# Side-chain swaps in a nanobody against CspB

The target was cold shock-like protein CspB: MSNKMTGLVKWFNADKGFGFISPVDGSKDVFVHFSAIQNDNYRTLFEGQKVTFSIESGAKGPAAANVIITD

The starting nanobody, numbered sequentially along its chain, was: QVQLVESGGGLVQAGGSLRLSCAASGFTFSRNVMHWYRQAPGKEREWVAAIVIRRGATHYADSVKGRFTISRDNAKNTVYLQMNSLKPEDTAVYYCNVRILLGIWEQPAYWGQGTQVTVSA

The two are predicted to dock like this:
């Protein structure tokens, strides 16, 4: 659970299954794919939601992992 | 050119109120998350509040929740911070901030000049 971050969903395109999270610490926006969302019953995000997440390195750069909606 | 200009700071007694403004220009206002940060003397800059402009969703640091309200006026490209029940601990320079997604690899952050808020006991 260490290195969990808090952020706000900046936008999320439900049809394409990806978007960006704006971390509250002021760091760079982080790409998020729907597969990183922990809720199996609801694999989407809405603009403005507050989330916790971690960052993983990938071939296309950093991406959000273990995304949990907290509001 | 992106520009953020804060205003509305001043000296106020504890328990009082102030309203800060952040006038924004040079980018598409509605597509962004805008933040307020503050920095007290000798301390690191801390996050205060954020608003997701298009949806109007707001979030606050625990230290200000219930006392501060962030809002926006899309017609004026302006974000506000209404600060009520002010405490001496709220004394700081307040900055507004936006991070603009120019491309997947280019996301510059912009800061205003800051506005001083001083709360006397």
């Amino acid at each position: 659970m260490s290195n969990k971050m808090t952020g706000l969903v900046k936008w999320f395109n439900a049809d394409k299954g990806f978007g960006f999270i704006s971390p509250v610490d002021g760091s760079k926006d982080v790409f998020v794919h729907f597969s990183a969302i922990q809720n199996d019953n609801y694999r989407t995000l809405f603009e403005g939601q507050k989330v916790t997440f971690s960052i993983e390195s990938g071939a296309k750069g950093p991406a959000a992992a273990n995304v949990i909606i907290t509001d | 050119q992106v520009q953020l200009v804060e205003s509305g700071g001043g000296l106020v007694q504890a328990g009082g109120s102030l309203r800060l403004s952040c006038a924004a220009s040079g980018f598409t206002f509605s597509r962004n998350v805008m933040h307020w940060y503050r920095q007290a003397p000798g301390k690191e800059r801390e996050w205060v509040a954020a608003i997701v402009i298009r949806r109007g969703a707001t979030h606050y640091a625990d230290s200000v929740k219930g006392r501060f309200t962030i809002s926006r006026d899309n017609a004026k490209n302006t974000v506000y911070l209404q600060m009520n029940s002010l405490k001496p601990e709220d004394t700081a320079v307040y900055y507004c901030n936006v991070r603009i997604l120019l491309g997947i690899w280019e996301q510059p952050a912009y800061w205003g000049q800051g506005t001083q808020v001083t709360v006397s006991a």

All structures and binding effects described here were computed, not measured.

## A50Q

Binder residue A50, in CDR2, grazed target L8. The prediction for A50Q was reduced binding. No reliable pose emerged, so the cause was uncertain, although glutamine may have needed more room than the site offered. The starting design remained the parent.

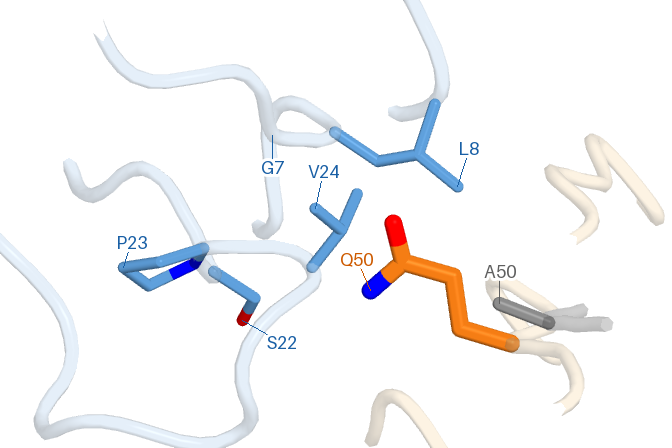
A50Q near target L8, S22, P23 and V24, with the old side chain gray, the new one orange and target residues blue. In every panel, a dashed line is a polar contact in that particular model; the text follows the consensus of the predictions, so the two can differ.

## V33P+H35Y+A50T+R99L

Binder V33 rested on target K10, H35 brushed target S22 and P23, and A50 grazed target L8. Binder R99 hydrogen-bonded to target K10, G26 and S27. With all four swapped, binding was expected to be poorer, and the parent stayed. The variant could not be placed confidently, and no single swap could be blamed.

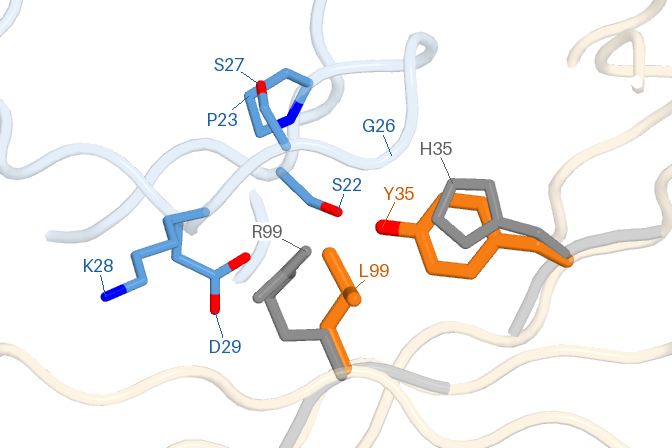
R99L and H35Y, laid onto the parent's pose, near target S22, P23 and G26 to D29.

## V33I

Binder V33, in CDR1, lay against target K10. For V33I, the computation gave tighter binding. Isoleucine kept that contact and also reached target L8, suggesting that its extra carbon extended a nonpolar contact along the strand. This variant became the parent.

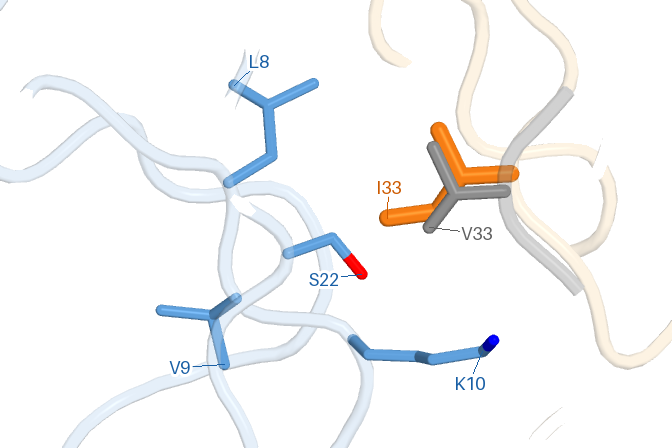
V33I beside target L8, V9, K10 and S22.

## L101H+I104L

In CDR3, L101 touched target W11 and F20, while I104 touched only F20. The pair of swaps was predicted to enhance binding and was carried forward.

Binder H101 lay against target K10, F20 and D29 and hydrogen-bonded to W11 and D29, while binder L104 covered both W11 and F20. Binder R99 also gained a salt bridge to target D29. Histidine plausibly suited this boundary between aromatic and polar surface, but neither swap was tested alone.

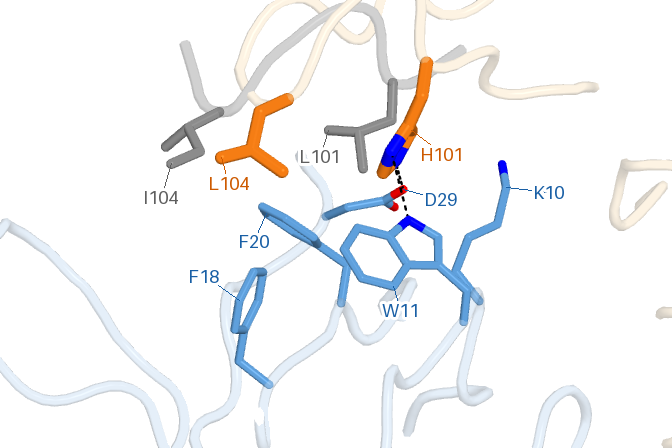
L101H+I104L among target K10, W11, F18, F20 and D29.

## R54H+R55N+W105Y+Q107H

Binder R54 formed a salt bridge with target E47, whose backbone hydrogen-bonded to binder R55. In CDR3, W105 covered target F20 and F31, and Q107 bonded to the backbone of target D29. With these swaps, predicted binding was far poorer, and the parent was retained. No dependable pose was found. Removing two positive charges beside E47 may have contributed, as may the CDR3 changes.

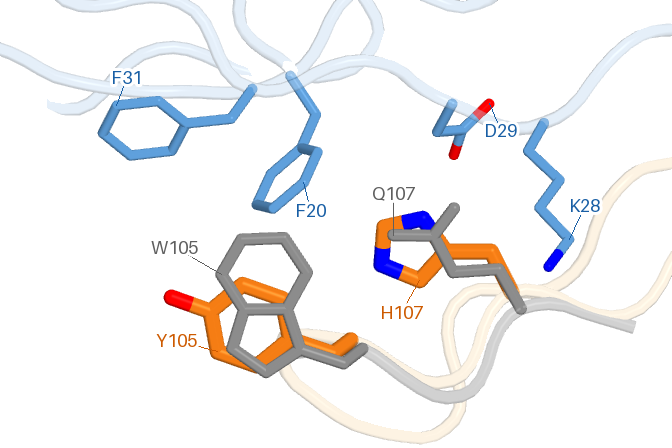
Q107H and W105Y near target F20, K28, D29 and F31.

## H59Y

Binder H59 sat against target L8 and K50 and hydrogen-bonded to the backbone of target G48. Computed binding for H59Y was much weaker, so histidine stayed. Tyrosine made the same contacts, which left the large loss unexplained.

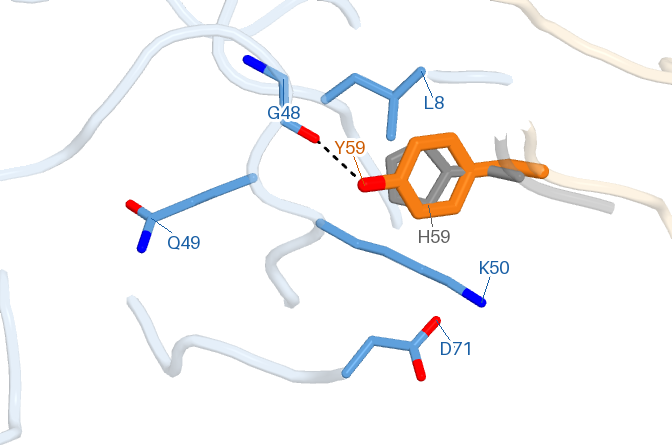
H59Y near target L8, G48, K50 and D71.

## A57I

In the parent, CDR2 residue A57 had no persistent target contact. The prediction for A57I was enhanced binding. Isoleucine settled against target G48, although binder H101 lost its hydrogen bond to target W11. Glycine leaves the backbone accessible, and the larger side chain probably helped by covering it. The swap joined the parent.

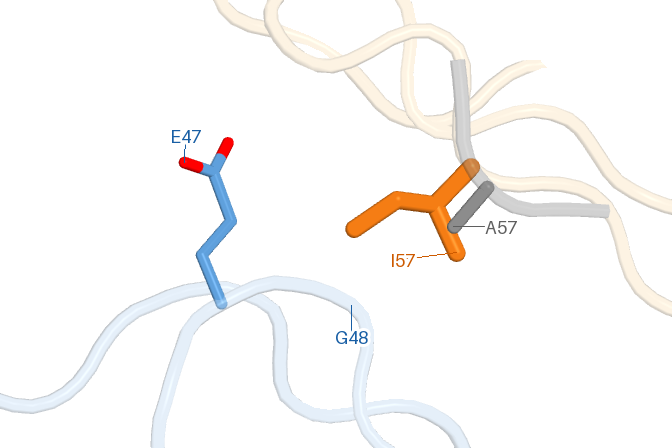
A57I beside target E47 and G48.

## R31G+L102Y+W105F+P108E

Of these binder residues, only W105 touched the target consistently, at F20 and F31. With the four swaps, binding was expected to be better, and all were kept.

Binder F105 preserved both aromatic contacts, while Y102 and E108 found no steady partner. Binder G31 grazed target K10, to which binder N32 gained a hydrogen bond. Removing an arginine near that lysine might have helped, but its effect was not isolated.

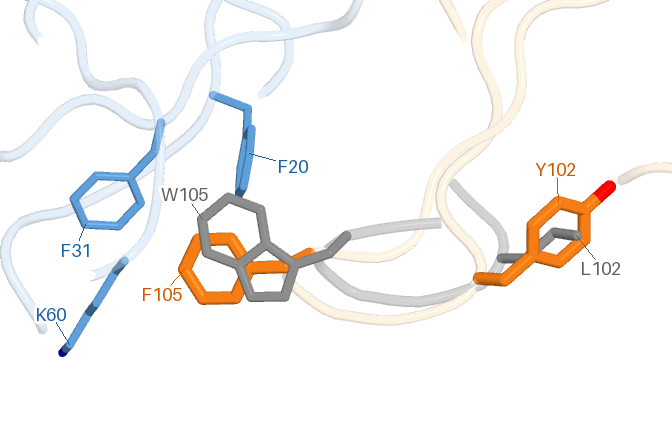
W105F and L102Y with target F20, F31 and K60.

## F105E

Binder F105 lay on target F20 and F31. Computed binding for F105E was essentially unaltered, and the parent stayed. Glutamate made no lasting contact, and binder L104 also lost target F20. These losses did not explain the tie, which suggested that the ring at position 105 was dispensable.

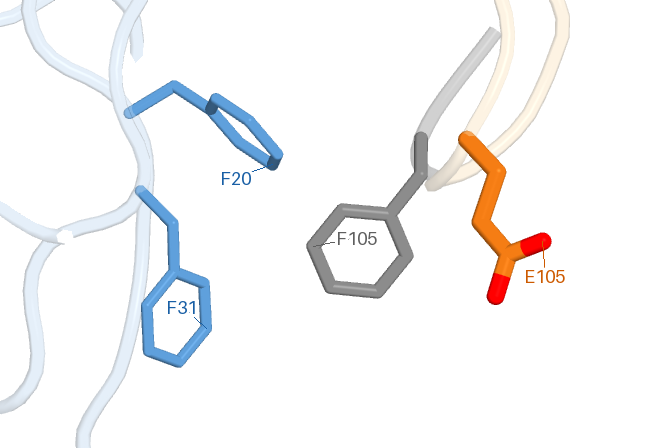
F105E near target F20 and F31.

## S30E+M34I+R55T+G103S

Binder R55 skimmed target E47, while S30, M34 and G103 had no stable contacts. The swaps were predicted to do little to binding and were not adopted. T55 still skimmed E47, and the others remained unengaged. These positions seemed tolerant, even though some packing on target G48 and F20 was lost elsewhere.

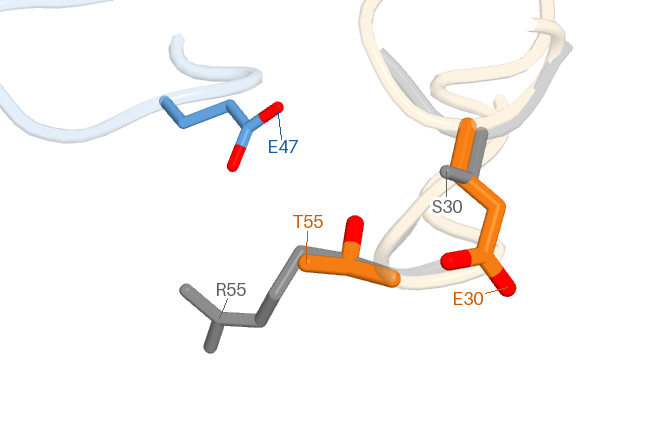
R55T and S30E with target E47.

## R54N

Binder R54 leaned on target E47 and formed a salt bridge with it. With R54N, binding was expected to be comparable. Asparagine hydrogen-bonded to E47, so a neutral polar partner apparently sufficed. The parent kept arginine.

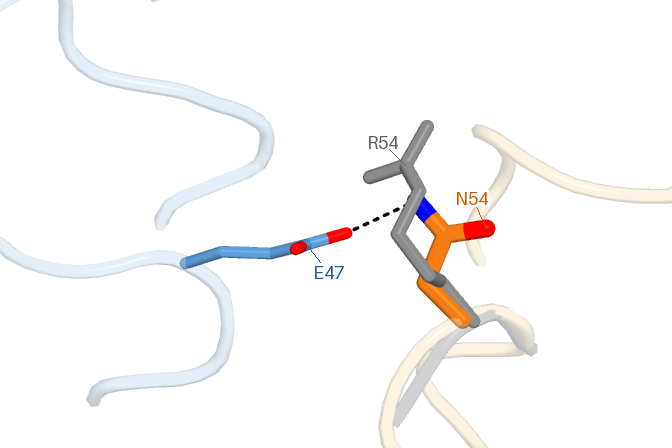
R54N beside target E47.

## G31D+I33L+R54N+H59Y

Binder G31 grazed target K10, I33 spanned target L8 and K10, R54 paired with target E47, and H59 met target L8, G48 and K50. The combination gave much weaker computed binding and was dropped.

Target K10 lost its contacts with binder positions 31 to 33, and target G48 lost binder V52 and I57. Binder N54 bonded to target E47, and Y59 added a bond to target D71. H59Y was a plausible culprit, given its earlier result alone, though the CDR1 swaps may have contributed.

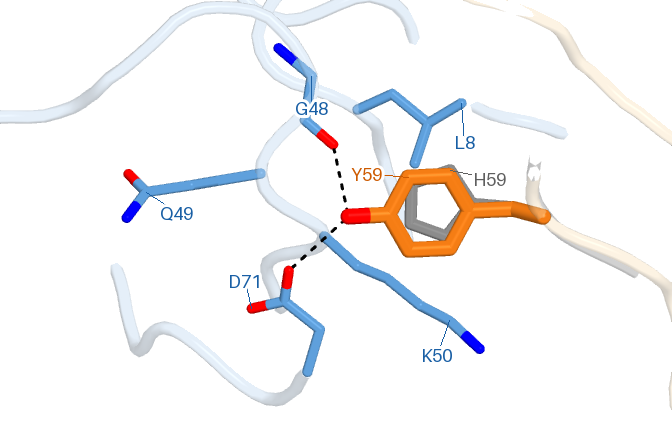
H59Y in the combined variant, near target L8, G48, K50 and D71.

## H35T

Binder H35 lightly touched target L8 and S22. The prediction for H35T was no appreciable change in binding, and the parent stood. Threonine had no steady contact, while other contacts were both gained and lost. Histidine's light touch probably contributed little in this parent.

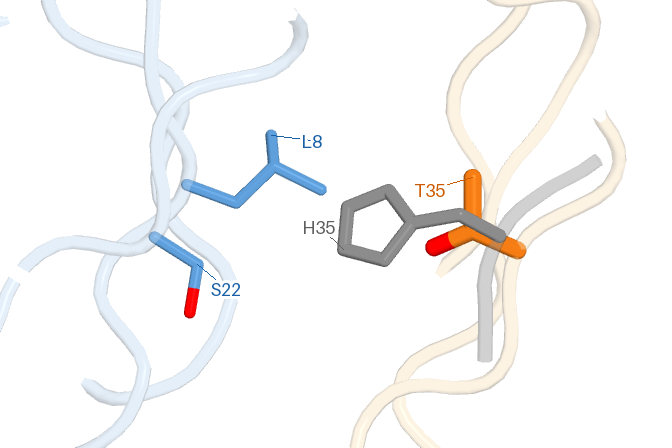
H35T near target L8 and S22.

## G31S

Binder G31 made glancing contact with target K10. With serine there, binding was expected to be similar. The contact remained marginal, so the hydroxyl apparently added nothing useful, and glycine stayed.

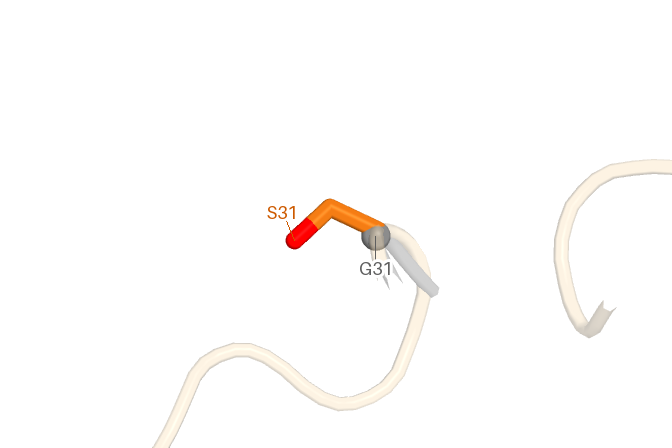
G31S, with no target residue close enough to draw.

## G31Q

The same glycine, at the fringe of target K10, was swapped for glutamine. Computed binding was about the same, and the parent was kept. Even this longer side chain only brushed K10, consistent with a position at the rim of the interface.

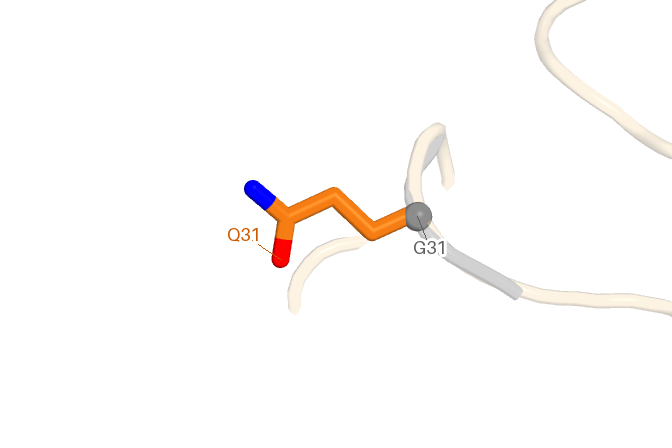
G31Q, with no target residue within drawing range.

## M34I+R55V+R99F+I100V

Binder R99 formed a salt bridge with target D29, touched target G26, and hydrogen-bonded to target S22, P23 and, through its own backbone, K10. Binder R55 and I100 grazed target E47 and K10 respectively, and M34 had no steady contact. The four swaps were predicted to enhance binding and were adopted.

Binder F99 kept the backbone bond to target K10 and lay along the target loop from G26 to D29. Binder V55 pressed against target E47, while I34 and V100 had no lasting contacts. Broad packing by the ring may have compensated for arginine's lost polar bonds, but the gain could be credited only to the group.

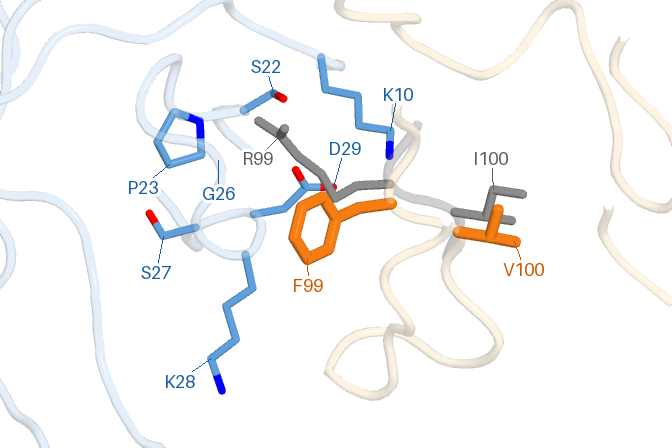
R99F and I100V near target K10, S22, P23 and G26 to D29.

## The accumulated swaps

This last variant was the best overall, with a confidently modelled interface and far better predicted binding than the start: QVQLVESGGGLVQAGGSLRLSCAASGFTFSGNIIHWYRQAPGKEREWVAAIVIRVGITHYADSVKGRFTISRDNAKNTVYLQMNSLKPEDTAVYYCNVFVHYGLFEQEAYWGQGTQVTVSA

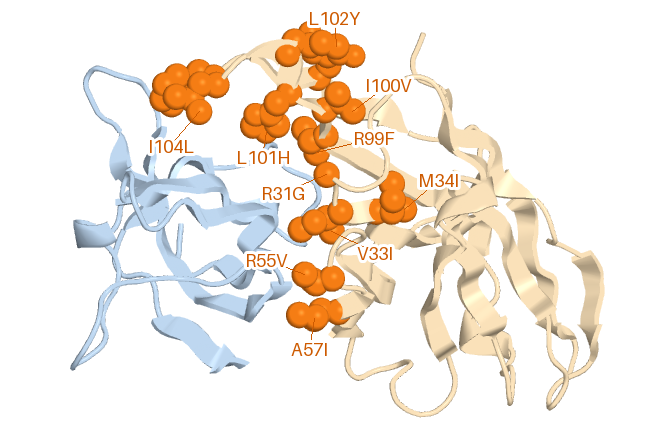
The final complex, with the target pale blue, the binder pale orange and side chains that differ from the start as orange spheres.

The predictions favored isoleucine at binder position 33, against target L8 and K10, and at 57, over target G48. Each helped on its own. Histidine was strongly preferred to tyrosine at 59. In CDR3, grouped swaps supported an aromatic F99 along the target's G26 to D29 loop, a hydrogen-bonding H101 beside target D29, and a nonpolar L104 on target W11, F18 and F20. Framework residues Y37 and W47 contacted target V24 but were never varied.

Binder positions 31, 35 and 105 tolerated the single swaps tried, and either arginine or asparagine at 54 served target E47. The predictions argued against tyrosine at 59, glutamine at 50, and the combinations V33P+H35Y+A50T+R99L and R54H+R55N+W105Y+Q107H. Overall, they favored closer nonpolar packing around a retained set of hydrogen bonds to the target's backbone.